The target was the mRNA interferase RelE/StbE from Streptosporangiales.

Target sequence: MSFHLEWERLARQAYDQIPPDKRLPVADAVIKLMIEGIPDAAEPGEDGRWSIRAGEYILVFVEHELDIYLIAIEAA

Starting minibinder sequence: ETRRELIRELIRAIREIKRAARSPGETPRELRKKYRELGRRVLALIDALRAALESEEDREELARLFTYLARALNRLRRRIRAAR

Predicted complex (target, then binder):
């Protein structure tokens, strides 16, 4: 199974604001989403949203037809 | 030794993914197989690298490589969708 991942504007802006030395867990989680899809540990939220912890951050995303839309990156 | 070798292997995998994304004449089935095989290899390398990292500079370098990796994977995935 493979997933195309799109960065919503706010999520991309948030990623770019992460200090470079703290980006690795977020980048790692993104790669794993693209290759393995939504992990069992993902927490469901409102409106079809999912969240996962990635280091000091929470990734918020939705899935539609094998596309993942990363909509927010929040401080954990 | 081990950390630098794993980084070289990851760069090599990224190049293979980029090559697969532009290779002519491949069927969607063949491309999906390559995606799975290369994806499995990349995940194993990432796990090994995570255990081998010792410095902030190493983490920053790897994060940059993950960005290139994500772009390569999206390109190959897009190719698979177009080949249907």
């Amino acid at each position: 199974m493979s997933f195309h991942l799109e960065w919503e504007r706010l999520a991309r802006q948030a990623y770019d604001q992460i200090p470079p030395d703290k980006r690795l867990p977020v980048a790692d989680a993104v790669i794993k989403l693209m290759i393995e899809g939504i992990p069992d540990a993902a927490e469901p939220g409102e409106d079809g949203r999912w969240s996962i912890r990635a280091g000091e951050y929470i990734l918020v995303f939705v899935e539609h037809e094998l596309d993942i839309y990363l909509i927010a990156i929040e401080a954990a | 030794e081990t950390r630098r070798e794993l980084i070289r292997e990851l760069i090599r995998a990224i190049r293979e993914i980029k090559r697969a994304a532009r290779s002519p004449g491949e069927t969607p089935r063949e491309l999906r197989k390559k995606y799975r095989e290369l994806g499995r290899r990349v995940l194993a390398l990432i796990d090994a690298l995570r255990a081998a990292l010792e410095s902030e500079e190493d983490r920053e370098e790897l994060a940059r490589l993950f960005t290139y990796l994500a772009r390569a994977l999206n390109r190959l995935r897009r190719r698979i969708r177009a080949a249907r």

Every structure here was computed, and the effect of each sequence change was judged from those predictions rather than measured.

We began with R77Q, in the binder's third helix, and this candidate ranked higher than the starting design. Arg77 had hydrogen-bonded to the side chain and backbone of the target's Ser2 and rested against Phe3 and His4. Glutamine kept the hydrogen bonds and the His4 contact but let go of Phe3, while the binder's Arg81 reached the target's Leu66. A shorter, neutral side chain apparently sufficed for this polar edge. The candidate became the running best.

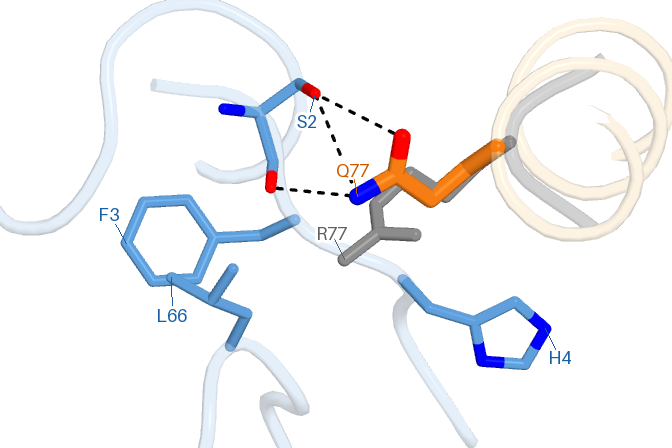
R77Q beside the target's Ser2, Phe3, His4 and Leu66, with the old side chain in gray, the new one in orange and target residues in blue. These views use one predicted model apiece and draw its polar contacts as dashes; a bond that most other predictions lack is treated as absent in the text.

Next came A70P, in the middle of the same helix, which ranked lower than the running best. Alanine had touched the target's Met34, and proline added Ile31. Farther along, however, the binder's Arg59 and Leu62 came away from the target's Leu24. Proline cannot donate the backbone hydrogen bond that a helix needs, so a distorted helix may have outweighed the extra packing. Ala70 stayed.

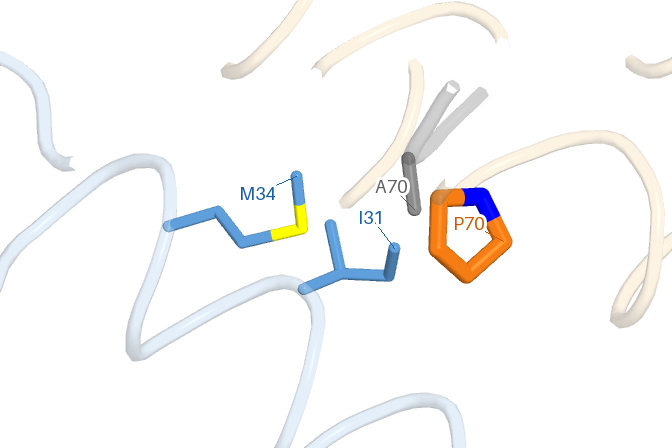
A70P with the target's Ile31 and Met34.

The pair I11E and E56R outperformed the running best in silico. Position 11, in the first helix, had no lasting contact with the target in either form. At the start of the third helix, Glu56 had sat uncomfortably near another negative charge, the target's Asp21. Arginine turned that encounter into a salt bridge, and the binder's Arg59 gained a hydrogen bond to the Asp21 backbone. The charge reversal was a plausible explanation, although it was not tested alone. Both replacements were carried forward.

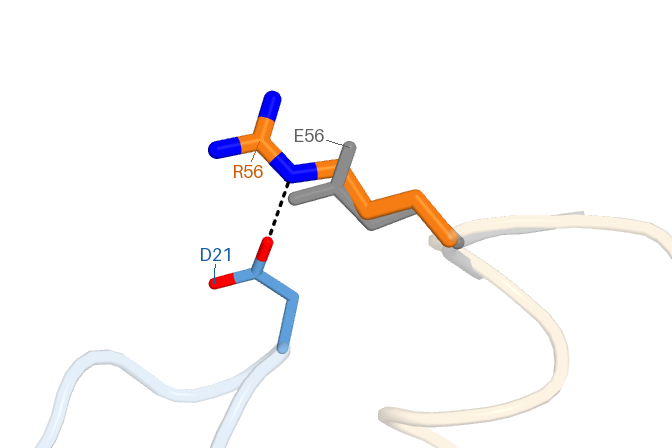
E56R with the target's Asp21.

With I46L and F66H, the ranking was essentially unchanged. Position 46, in the second helix, only grazed the target's Asp28 and Ile31 with either side chain. In the third helix, Phe66 had lain across the target's Leu24, Ala27, Asp28 and Ile31. Histidine gave up Leu24 but hydrogen-bonded to Asp28, so a polar gain may have offset a hydrophobic loss. Neither was kept.

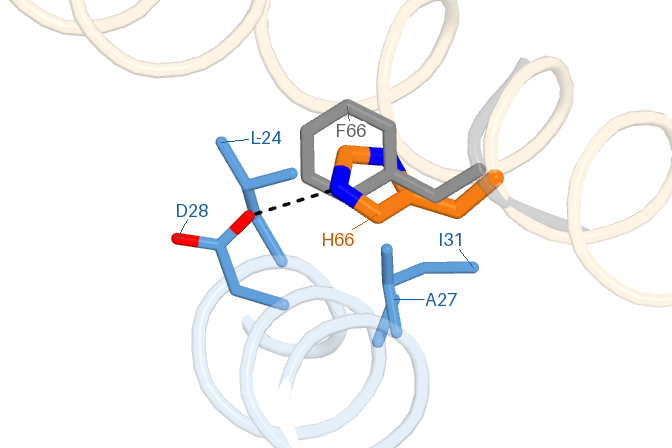
F66H against the target's Leu24, Ala27, Asp28 and Ile31.

A candidate combining G39M, R50F and R59L was expected to be a much weaker binder, and it settled into a different pose. Arg50 had formed a salt bridge with the target's Asp28, and Arg59 had contacted Asp21 and Leu24. Now Phe50 lay among the target's Trp7, Tyr15, Ala27, Val30 and Ile31, and Leu59 sat by Met34 and Ile35. Position 39 had moved from the fringe of the target's Ile35 to Pro20. Trading polar contacts for greasy side chains may have favored a poorer arrangement, though no single replacement could be blamed. All were dropped.

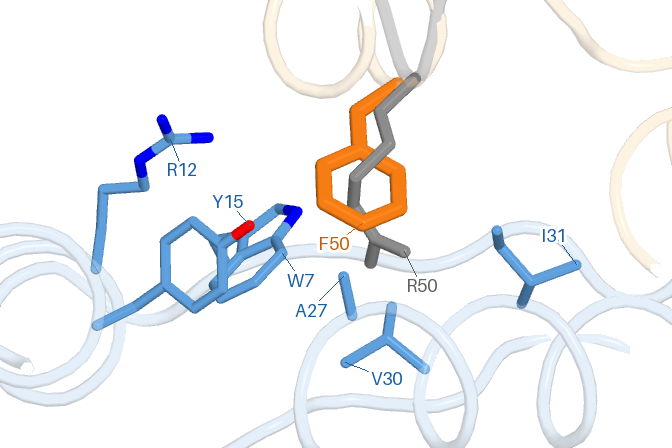
R50F, with the old binder overlaid on the new pose, among the target's Trp7, Tyr15, Ala27, Val30 and Ile31.

The combination of I46H, A63I and A70L ranked far worse than the running best. Locally it looked reasonable: His46 hydrogen-bonded to the target's Asp28, and Leu70 exchanged alanine's contact with Met34 for Ala27, Val30 and Ile31. But Ile63 touched only the target's Leu24, where alanine had also met Arg23, and the binder's Arg56 lost its salt bridge to Asp21. Perhaps the added bulk unseated that end of the third helix. The individual effects could not be separated, and the set was discarded.

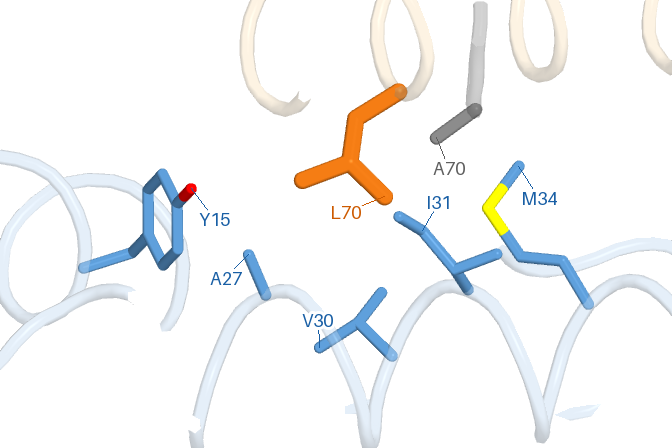
A70L with the target's Ala27, Val30, Ile31 and Met34.

For E60D with R78Q, near opposite ends of the third helix, predicted affinity was much lower. Glu60 had leaned on the target's Pro20 and Asp21 despite the like charge, whereas the shorter aspartate hardly reached them. Gln78 stayed against the target's His4 but lacked arginine's hydrogen bond to it. The binder's Phe66 also slipped off the target's Ile31. Shortening both side chains may have loosened the helix at both ends, and the running best stood.

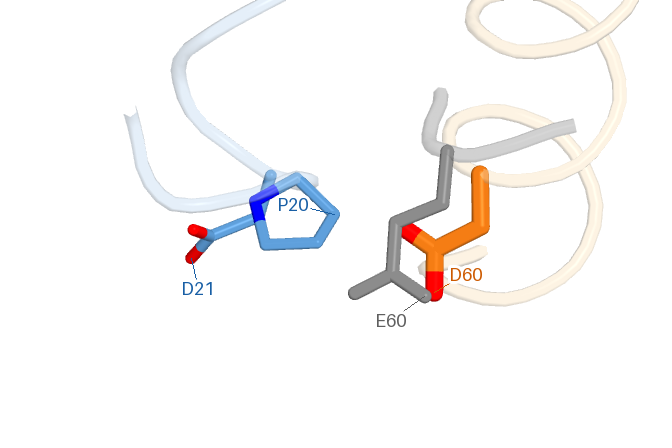
E60D near the target's Pro20 and Asp21.

A70I, on its own, ranked far higher. Where alanine had reached only the target's Met34, isoleucine also engaged Ala27, Val30 and Ile31, a hydrophobic patch on a target helix. Around it, the binder's Thr67 gained a hydrogen bond to the target's Tyr15, and the binder's Asp47 formed a salt bridge with the target's Lys32, although some contacts with the target's Ser2 and His4 faded. Here the credit belonged to a single replacement, which most likely filled space that alanine had left empty. This became the running best.

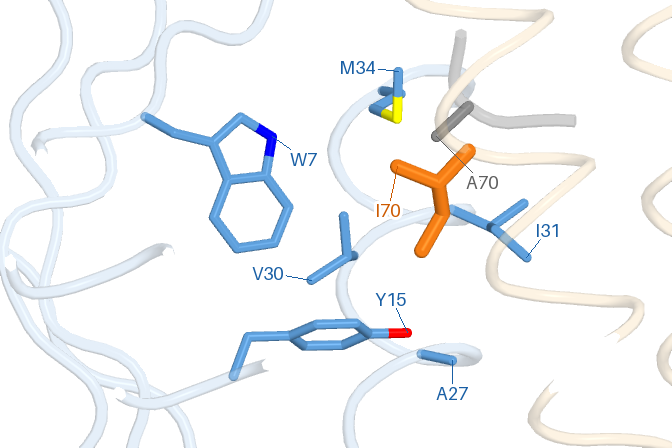
A70I amid the target's Trp7, Tyr15, Ala27, Val30, Ile31 and Met34.

Adding E1P, L53V and R71D gave a candidate that ranked better. The binder's first residue stayed clear of the target, and at loop position 53, valine largely withdrew from the target's Leu24. In the third helix, Arg71 had faced the target's Arg12, positive against positive, and aspartate made a salt bridge instead. The neighboring Ile70 also picked up the target's Trp7. Relief of the repulsion was the most natural reading, though the replacements were only tested together. All three were retained.

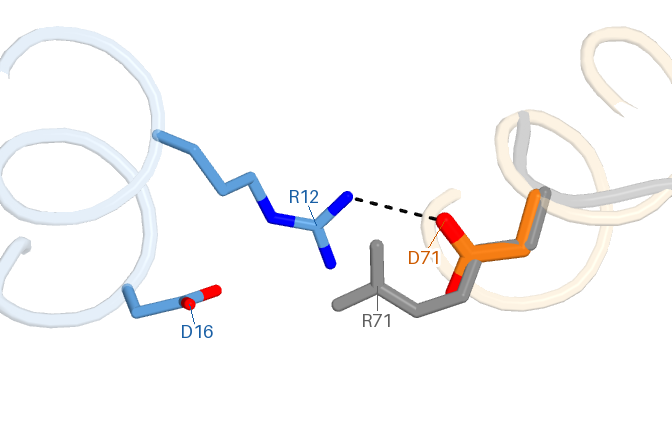
R71D with the target's Arg12 and Asp16.

G39Y together with L62Y performed about the same as the running best in silico. In the second helix, Tyr39 settled against the target's Ile35, which glycine had scarcely approached, but the binder's Val42 lost its own contact there. Tyr62 rested on the target's Leu24 just as leucine had. The larger rings seemed mostly to redistribute existing packing, and they were not adopted.

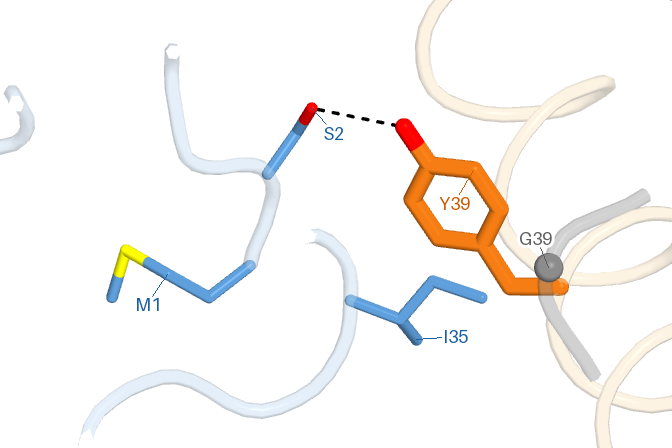
G39Y near the target's Met1, Ser2 and Ile35.

N74G left predicted affinity about where it was. Asn74, in the third helix, had hydrogen-bonded to Trp7 and the Leu5 backbone on a target strand, and had touched Met34. Glycine retained only a faint brush with Met34. The contacts alone did not explain this tolerance, though hydrogen bonds can bring little net benefit when water is able to take their place. Asn74 remained.

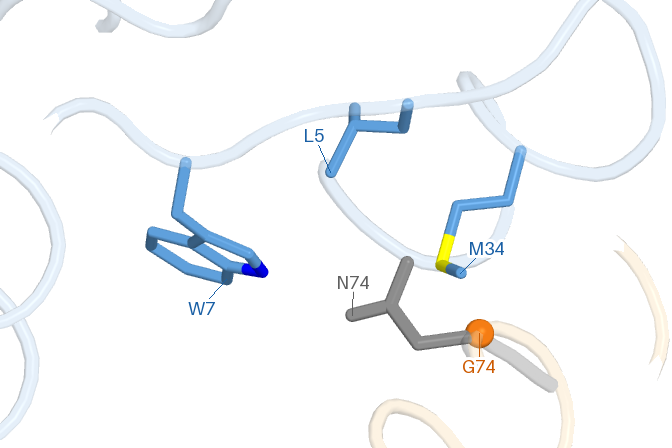
N74G with the target's Leu5, Trp7 and Met34.

The candidate carrying L62F and A63G ranked level with the running best. Both binder positions faced the target's Leu24. Phenylalanine preserved leucine's contact, glycine gave up most of alanine's, and the binder's Arg50 moved in against the same residue. Leu24 thus remained covered, which may be why so little changed. The pair was set aside.

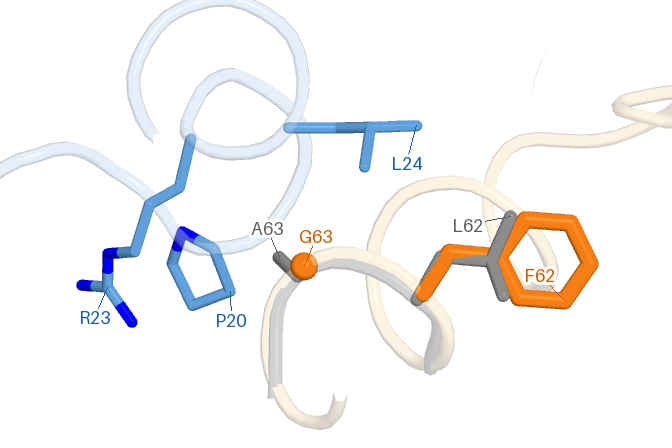
L62F and A63G near the target's Pro20, Arg23 and Leu24.

L69A was expected to bind about as strongly as the running best. Leu69, in the third helix, had been in contact with the target's Ile31, and alanine fell almost out of reach. The binder's Ile46, Phe66 and Ile70 also surrounded Ile31, so the leucine's contribution was probably dispensable. With nothing gained, Leu69 was kept.

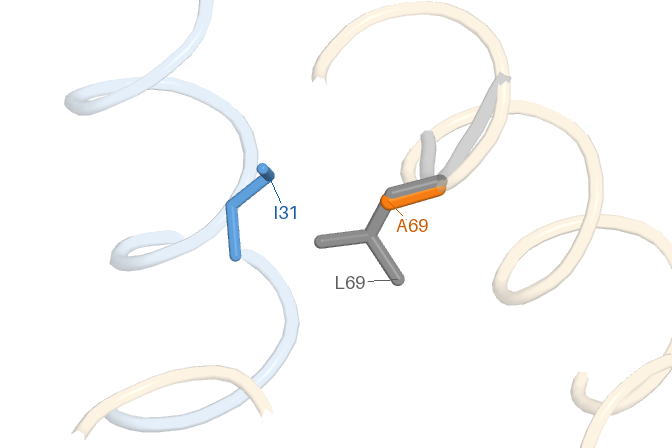
L69A beside the target's Ile31.

I70L paired with D71W ranked neither better nor worse. Leu70 held on to the target's Trp7, Val30 and Ile31 but not Ala27 or Met34. Trp71 gave up the salt bridge and instead lay against the target's Arg12 and Trp7, a reasonable setting for an aromatic ring. Leucine was therefore acceptable at position 70 in this company, which suggested that it had not been solely responsible for the earlier drop. Neither replacement went forward.

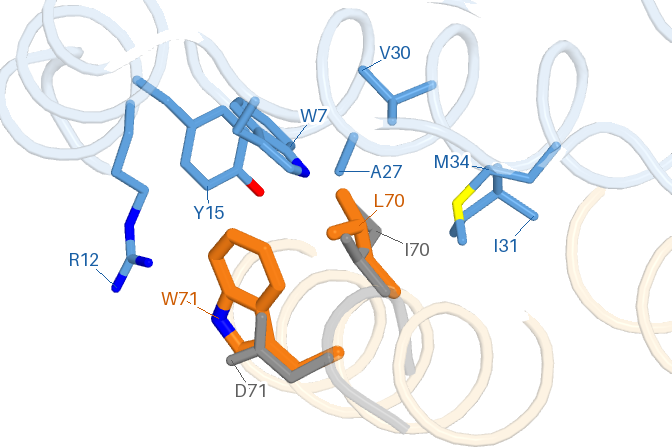
I70L and D71W with the target's Trp7, Arg12, Val30, Ile31 and Met34.

With N74V, the ranking again held steady. Valine could not reproduce asparagine's hydrogen bonds and merely skimmed the target's Leu5, Trp7 and Met34. Taken with the glycine result, this implied that position 74 contributed less than its contacts suggested. The running best was unchanged.

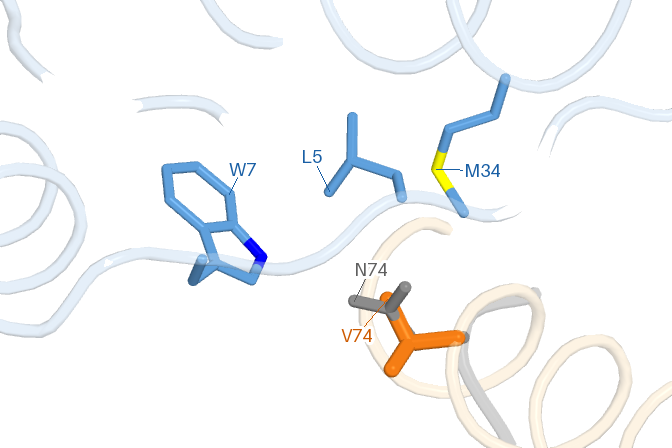
N74V with the target's Leu5, Trp7 and Met34.

I46G, R50I and R56A together gave a similar predicted affinity to the running best. Gly46 lost isoleucine's packing against the target's Ile31 and Lys32. Ile50 still touched the target's Asp28 but formed no salt bridge, and Ala56 no longer reached the target's Asp21. The contacts offered little explanation, except that removing Arg50 also relieved its repulsion with the target's Lys32. Neither salt bridge appeared essential in this background, but the replacements brought no advantage and were left out.

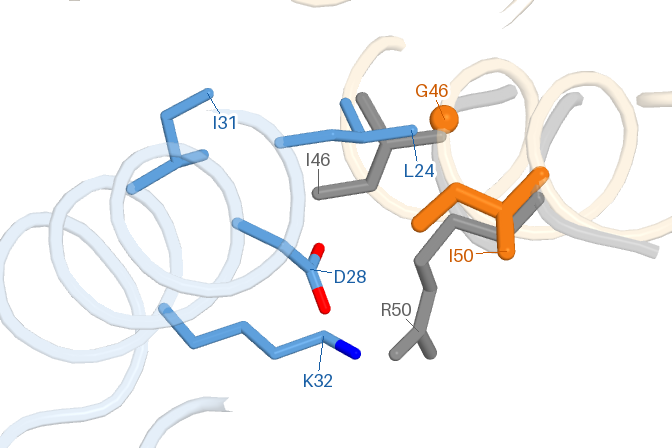
R50I and I46G near the target's Leu24, Asp28, Ile31 and Lys32.

D71E made no appreciable difference to the ranking. Glutamate formed the same salt bridge with the target's Arg12 as aspartate had, so either length of acid seemed to serve. Asp71 stayed in place.

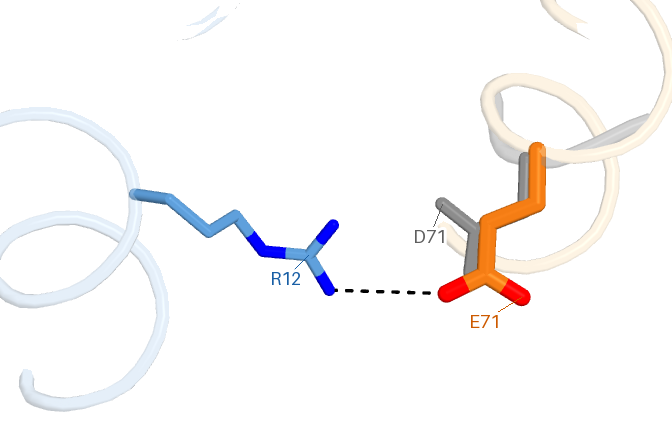
D71E with the target's Arg12.

The best design overall was thus the one reached with E1P, L53V and R71D, which also carried R77Q, I11E, E56R and A70I. It ranked far higher than the starting design, and its interface was predicted with confidence.

Final sequence: PTRRELIRELERAIREIKRAARSPGETPRELRKKYRELGRRVLALIDALRAAVESREDREELARLFTYLIDALNRLQRRIRAAR

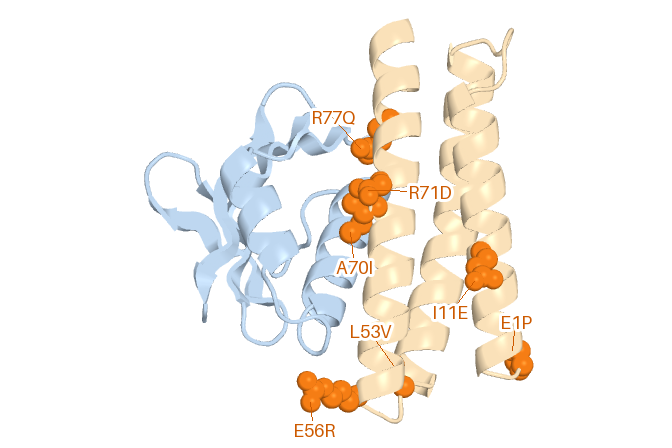
The whole final complex, with the target in pale blue, the binder in pale orange and side chains that differ from the start as orange spheres.

So what did this target want? Above all, the predictions favored a sizeable aliphatic side chain at binder position 70, filling the patch formed by the target's Trp7, Ala27, Val30, Ile31 and Met34. Isoleucine had the clearest support. The binder's Phe66 and Leu73 extended that packing toward the target's Leu24 and Ile35, while its second helix lay along Ile31, Lys32 and Ile35.

Around this core, the predictions favored neutral glutamine at binder position 77, by the target's N-terminal residues, and designs without like-charge clashes at positions 56 and 71. Arginine suited 56, opposite the target's Asp21, and an acid suited 71, opposite its Arg12. Alanine and tryptophan, respectively, were tolerated there in combinations, so removing repulsion may have mattered more than making salt bridges. Binder positions 62, 69 and 74 were forgiving.

The predictions argued against proline at position 70, within the main binding helix. They also disfavored three combinations: shortening Glu60 and Arg78 together, adding bulk at 63 and 70 alongside histidine at 46, and making positions 39, 50 and 59 hydrophobic all at once.